A glutamate on a helix, its acidic side chain set among valines, methionines and a leucine, was the most distinctive residue of this site on the ATP-dependent Clp protease adapter protein ClpS from Planctomycetia. A nanobody (VHH) directed at the site was mutated in steps, each made on the best design so far, called the template. All structures and effects on binding were computed, not measured.

Target sequence: MSSPAITLPKTRPEEQTDTRTKRQPPYAVILHNDDLSTMEFVVTVLRKVFGYTVEKCVQMMLEAHNQNRCVVWTGTMELAELKADQIISCGPDPDRADQGAEPLRVSVEPAA

Starting nanobody: EVQLVESGGGLVQAGGSLRLSCVASGIILGNNLMAWYRQPPGNERDWVATIVYELKLYADSVKGRFTVSRDNAKNTLYLQMNSLEPEDTATYYCWDGENDIWGQGTLVTVSS

The two are predicted to dock like this:
Amino acid sequence: MSSPAITLPKTRPEEQTDTRTKRQPPYAVILHNDDLSTMEFVVTVLRKVFGYTVEKCVQMMLEAHNQNRCVVWTGTMELAELKADQIISCGPDPDRADQGAEPLRVSVEPAA
Amino acid sequence: EVQLVESGGGLVQAGGSLRLSCVASGIILGNNLMAWYRQPPGNERDWVATIVYELKLYADSVKGRFTVSRDNAKNTLYLQMNSLEPEDTATYYCWDGENDIWGQGTLVTVSS
């Protein structure tokens, strides 16, 4: 059984009367570099959580490795937190667990 | 200009083997993200195999029968296809994921 999904926050934001755009800014899910987990595991997690093509997941894995970080998803803060938790819930790479592998490192950051 | 040229296709009996080649010009393949796709007659293009650095990934339908490899001295990507089945009949395309460039394809026909 996979880990349970994180529920969205229960608190509603207050309505504002400002005439400016009221859209929430997007949030990014950031995958960070992980030299211990195998490339295959990283690709597997990205495919499982996001359903992207193999090539896209490979490109994201390579970007995280080469640039120390990769934006793997953007959207609302609540959905970004859910996606981050889904990545963490895949657990550590079983092929590296006896070497101290931990769940993949992710963060949620404002996109702009 | 970057070009990819596939070769090695042809007619083969079921159970037989073929090796496809994809020669690149205008780039050095190195450790680049490369892939093989195939398009069966009248159908959409399907992913077959991916190689990047030493990572090799395969579609479930070809695992254990197909092997992707490359020879950087010849700047060539290979697909070794063993135990061919009639369902493997398709035009096979080489794809360079770094430049998003496709070859023209090589036809493989597997007779029963």

Numbering ran sequentially along each chain, without an antibody scheme. At the outset that glutamate, target Glu55, accepted a hydrogen bond from the binder's framework Tyr37 and lay against Trp95 of CDR3. Leu33 of CDR1 covered target Val58 and Gln59, while CDR2 reached target Met39, Glu40, Val58 and Leu62.

## Step 1: positions 33 and 57

The variant p.Leu33Tyr + p.Leu57Trp was predicted to bind more weakly. Binder Leu33 had rested on target Val58 and Gln59, and Leu57 of CDR2 had grazed target Glu40, Val43, Val54 and Val58. The variant could not be placed reliably, so crowding by the larger rings remained a conjecture.

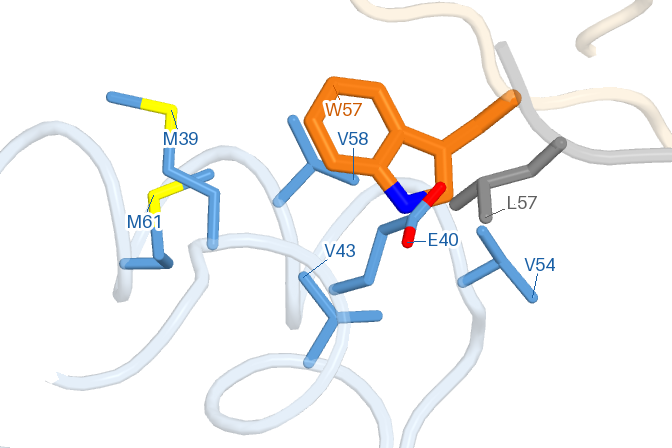
The mutation p.Leu57Trp (old side chain gray, new orange) near target Glu40, Val43, Val54 and Val58 (blue). Only one of the repeated predictions is pictured each time, with dashes for its possible hydrogen bonds; the description keeps to bonds found in a majority of the models.

## Step 2: positions 33 and 55

With p.Leu33Lys + p.Leu55Met, the modelled interaction hardly changed, and the template stayed. Lys33 traded contact with target Gln59 for a salt bridge to Glu55. In CDR2, Met55 kept target Met39 and Glu40 and added Val58 and Met61, while binder Val52 lost Val58. Gains and losses may have cancelled.

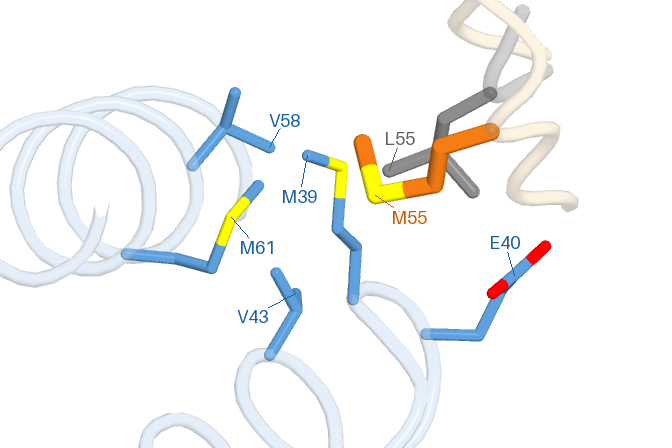
The mutation p.Leu55Met beside target Met39, Glu40, Val58 and Met61.

## Step 3: positions 29 and 95

The pair p.Leu29Ile + p.Trp95Leu was computed to be favorable and entered the template. Residue 29 in CDR1 had no lasting target contact in either form, and Leu95 lay against target Glu55 as tryptophan had. Binder Leu33, Val52 and Tyr53 lost contact with target Gln59, Val58 and Leu62, respectively, so the contacts did not explain the gain.

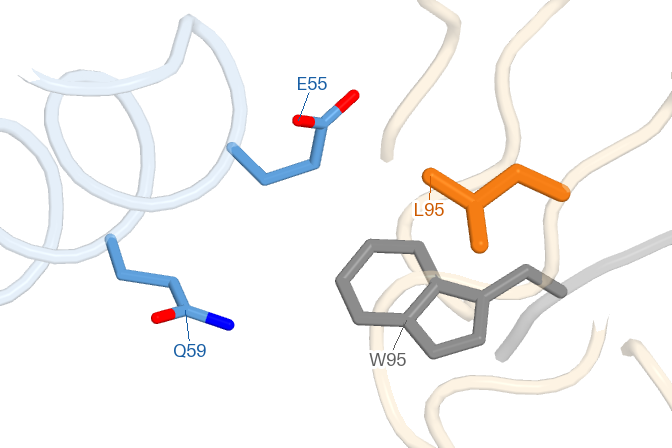
The mutation p.Trp95Leu beside target Glu55 and Gln59.

## Step 4: positions 50 and 95

After p.Thr50Val + p.Leu95Tyr, the modelled interaction became much weaker. Val50 in CDR2 settled against target Val54, which threonine had only brushed, and Tyr95 still met target Glu55. A ring at 95 may have fitted less well than leucine, but neither mutation was tested alone.

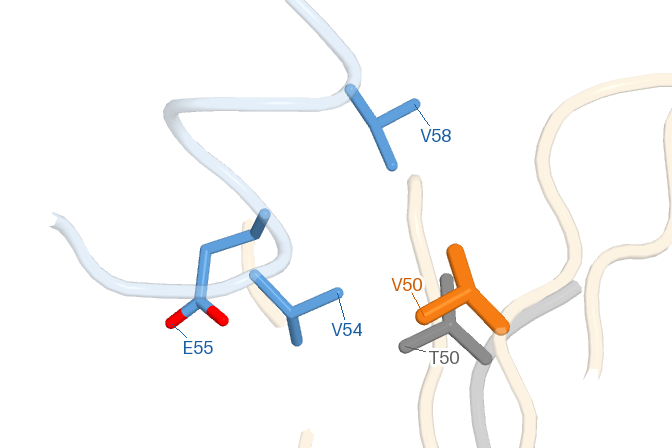
The mutation p.Thr50Val beside target Val54, Glu55 and Val58.

## Step 5: position 35

The single mutant p.Ala35Ser was predicted to bind more tightly and became the template. Alanine at this CDR1 position had scarcely reached target Glu55, whereas serine formed a hydrogen bond with it. The hydroxyl probably helped by giving the carboxylate a partner while adding very little bulk.

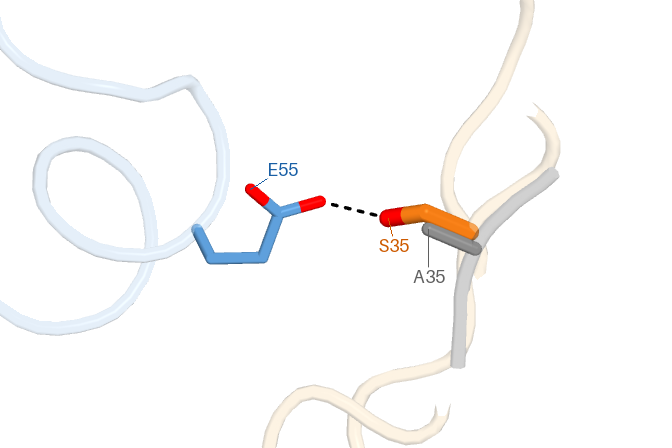
The mutation p.Ala35Ser beside target Glu55.

## Step 6: positions 33 and 35

The combination p.Leu33Ile + p.Ser35Thr was computed to be roughly neutral and was not kept. Ile33 touched target Glu55, Val58 and Gln59, as the template's leucine did, and Thr35 preserved the hydrogen bond while resting against Glu55. These conservative exchanges apparently left the local chemistry intact.

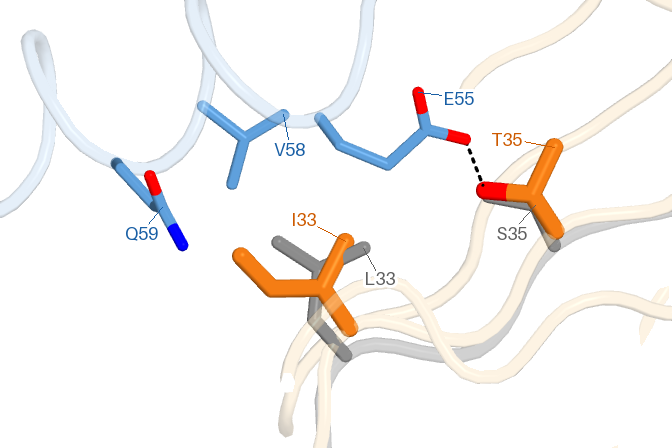
The mutations p.Leu33Ile + p.Ser35Thr beside target Glu55, Val58 and Gln59.

## Step 7: positions 35 and 97

Predicted binding fell sharply with p.Ser35Arg + p.Gly97Tyr. The mutations removed the serine bonded to target Glu55 and a CDR3 glycine that had skirted target Glu55 and Gln59. No dependable binding geometry emerged, perhaps because there was too little room for such large replacements.

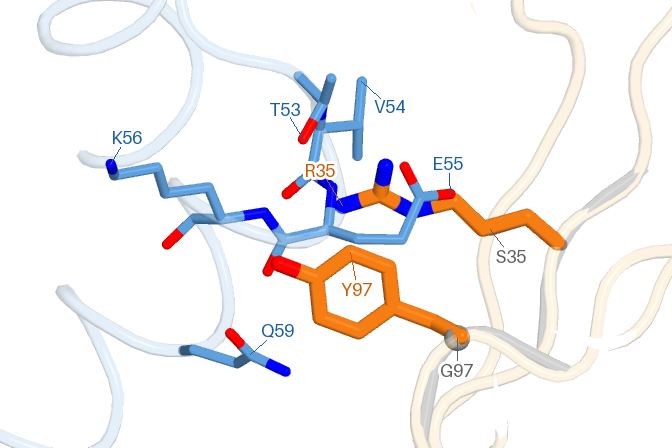
The variant p.Ser35Arg + p.Gly97Tyr laid onto the template's pose, near target Val54, Glu55 and Gln59.

## Step 8: position 95

On its own, p.Leu95Arg was computed to be unfavorable. Arginine replaced leucine's packing against target Glu55 with a salt bridge. Charged groups must shed water to pair in an interface, and here the attraction may not have repaid that cost and the lost packing.

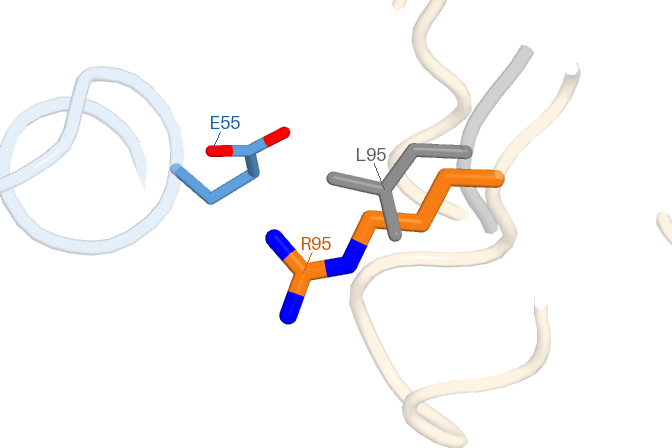
The mutation p.Leu95Arg beside target Glu55.

## Step 9: positions 33 and 95

The modelled interaction grew far weaker with p.Leu33Trp + p.Leu95Trp. Trp33 extended leucine's contacts to target Leu62, but Trp95 had no stable hold on the target, and binder Ser35 lost its hydrogen bond to target Glu55. New contacts from CDR2 apparently could not offset the disruption around the glutamate.

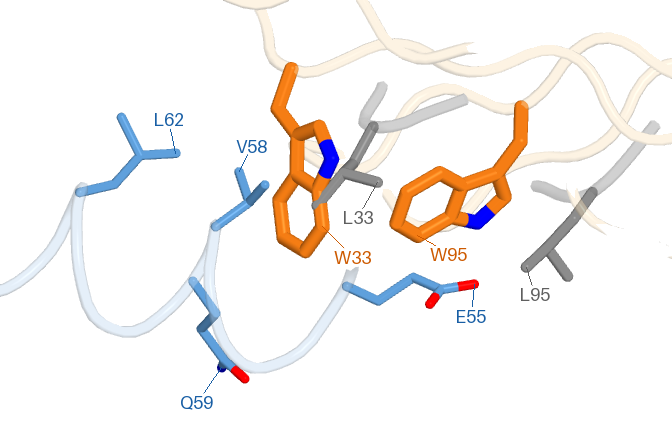
The mutations p.Leu33Trp + p.Leu95Trp beside target Glu55, Val58, Gln59 and Leu62.

## Step 10: positions 33 and 97

A nanobody carrying p.Leu33Trp + p.Gly97Arg was predicted to bind much more weakly. Trp33 again reached target Leu62, and Arg97 formed a salt bridge with target Glu55, which lost its hydrogen bond from binder Ser35 and its packing against Tyr37. The serine bond had now vanished in both Trp33 variants, suggesting that the indole disturbed this region.

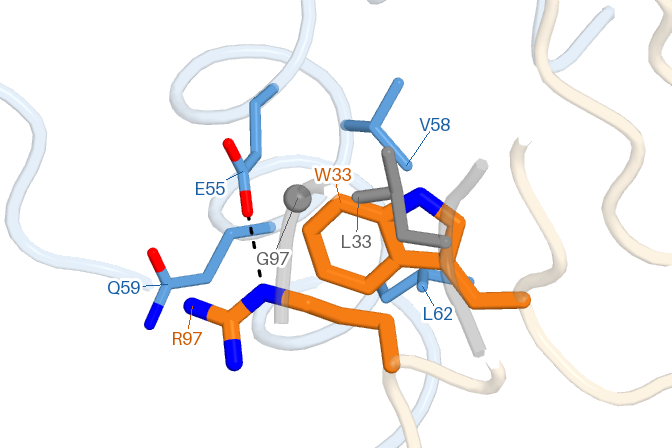
The mutations p.Leu33Trp + p.Gly97Arg beside target Glu55, Val58, Gln59 and Leu62.

## Step 11: positions 35 and 55

Together, p.Ser35Thr + p.Leu55Phe weakened the modelled interaction. Thr35 maintained the hydrogen bond to target Glu55, and binder Phe55 leaned on target Met39 as leucine had. Binder Leu57 also gained contact with Met39, so the contacts offered no clear cause.

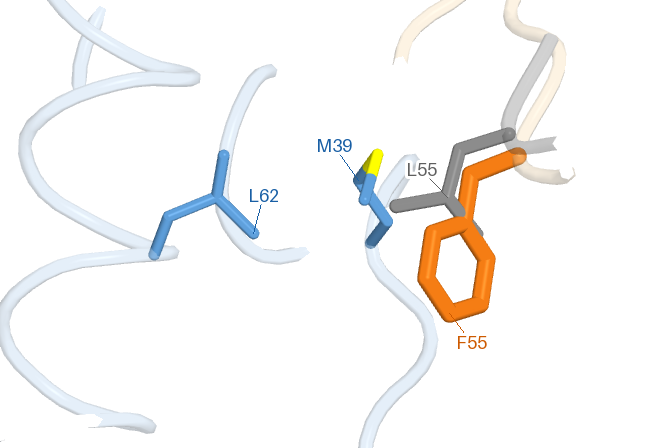
The mutation p.Leu55Phe beside target Met39 and Leu62.

## Step 12: positions 52 and 57

The CDR2 pair p.Val52Phe + p.Leu57Gln was computed to be strongly unfavorable. Phe52 added target Met39 and Val58 to valine's contact with Leu62, and Gln57 left target Glu40 and hydrogen-bonded to target Thr44 and Arg47. However, the nanobody shifted, and its Tyr37 and Leu95 no longer nestled against target Glu55, which may have outweighed the local gains.

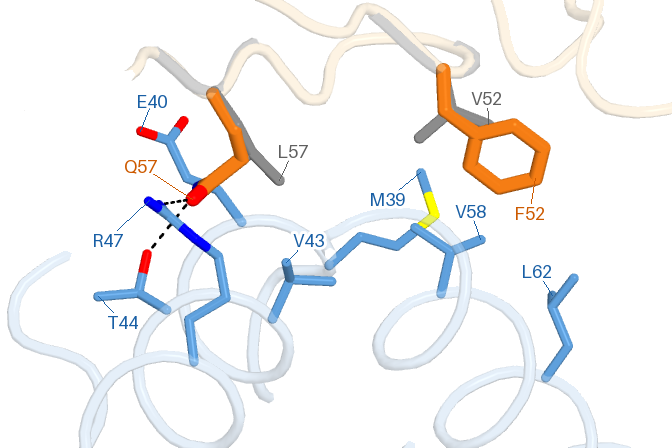
The mutations p.Val52Phe + p.Leu57Gln, with the old binder laid onto the new pose, near target Met39, Thr44, Arg47, Val58 and Leu62.

## Step 13: position 33

With p.Leu33Arg alone, the nanobody was predicted to bind far more weakly. Arginine touched target Glu55, Val58 and Gln59 like leucine, while binder Val52 lost target Leu62. Unlike the lysine of step 2, it formed no salt bridge, so an unpaired charge was a plausible liability.

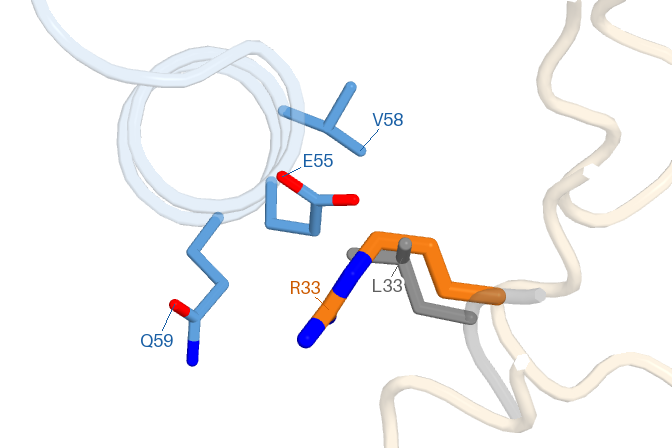
The mutation p.Leu33Arg beside target Glu55, Val58 and Gln59.

## Step 14: positions 33 and 50

A large loss of predicted binding followed p.Leu33Gly + p.Thr50Ala. Glycine removed the side chain covering target Glu55, Val58 and Gln59, and alanine trimmed one near target Val54. The variant's placement was uncertain, possibly because too little surface remained to seat the helix.

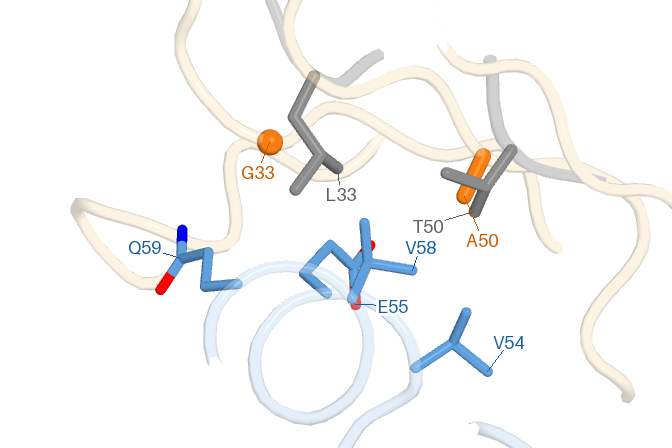
The mutations p.Leu33Gly + p.Thr50Ala near target Val54, Glu55, Val58 and Gln59.

## Step 15: positions 33 and 98

The modelled interaction became stronger with p.Leu33Val + p.Glu98Thr, and both were carried forward. Val33 kept target Glu55 and Val58 but released Gln59, now lightly touched by Thr98 of CDR3, where glutamate had made no lasting contact. Binder Thr50 and Val52 closed onto target Val54 and Val58, respectively. Closer seating or the removal of a negative charge could have contributed, but the mutations were not separated.

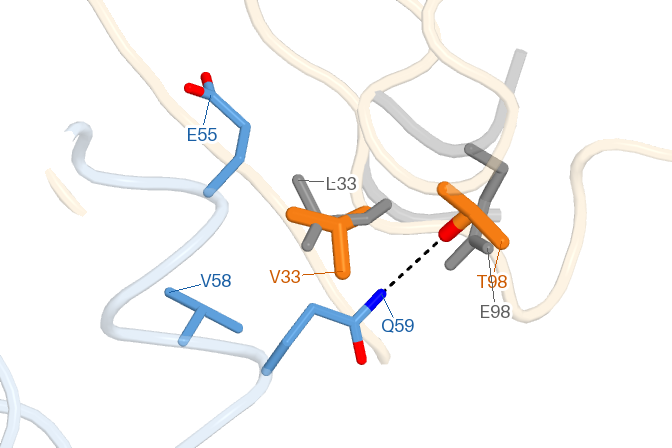
The mutations p.Leu33Val + p.Glu98Thr beside target Glu55, Val58 and Gln59.

## Step 16: position 57

Predicted binding was essentially unchanged by p.Leu57Met, and the template was retained. Methionine, similarly nonpolar and close in size, took over leucine's contacts with target Glu40 and Val43. Added contacts from binder Tyr53 to target Leu62 and binder Leu55 to target Glu40 brought no evident benefit.

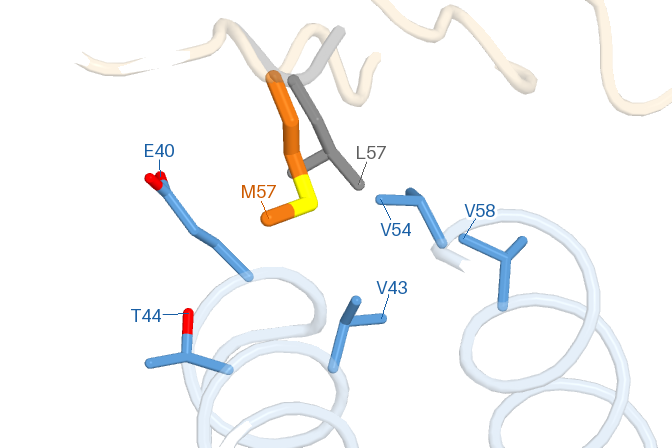
The mutation p.Leu57Met beside target Glu40, Val43, Val54 and Val58.

## What the predictions favored

The best design carried p.Leu29Ile + p.Leu33Val + p.Ala35Ser + p.Trp95Leu + p.Glu98Thr. Its interface was modelled with confidence, and it was predicted to bind far more tightly than the starting nanobody.

Final nanobody: EVQLVESGGGLVQAGGSLRLSCVASGIIIGNNVMSWYRQPPGNERDWVATIVYELKLYADSVKGRFTVSRDNAKNTLYLQMNSLEPEDTATYYCLDGTNDIWGQGTLVTVSS

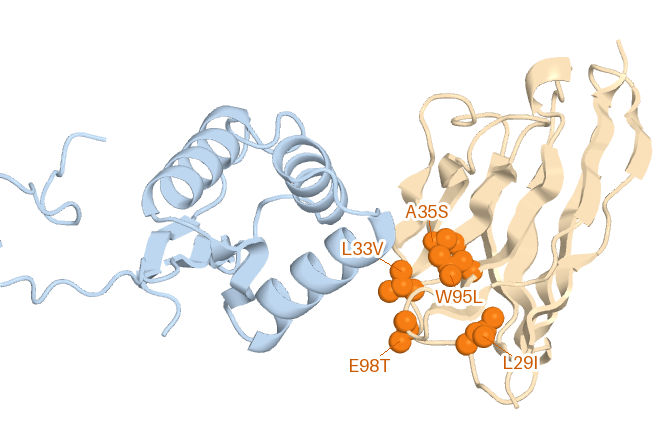
The final complex, with the target pale blue, the binder pale orange and side chains that differ from the start as orange spheres.

The predictions favored surrounding target Glu55 with neutral hydrogen-bond donors, binder Ser35 and Tyr37, and compact aliphatic side chains, Val33 and Leu95. Of the retained mutations, only the serine was tested alone.

Around this center, moderately sized CDR2 residues suited the largely nonpolar helical surface: Thr50 on target Val54, Val52 on target Val58, Leu55 on target Met39, and Leu57 on target Glu40 and Val43. From the framework, Trp47 lay against target Arg47 and Val54, and Lys63 formed a salt bridge with target Glu40.

Every variant that introduced an aromatic ring or an arginine was computed to be unfavorable, although most carried a second mutation, and so was paring positions 33 and 50 down together. A salt bridge to target Glu55 never accompanied a predicted gain. The predictions instead favored a close fit of modest side chains that left the glutamate's hydrogen bonds and packing undisturbed.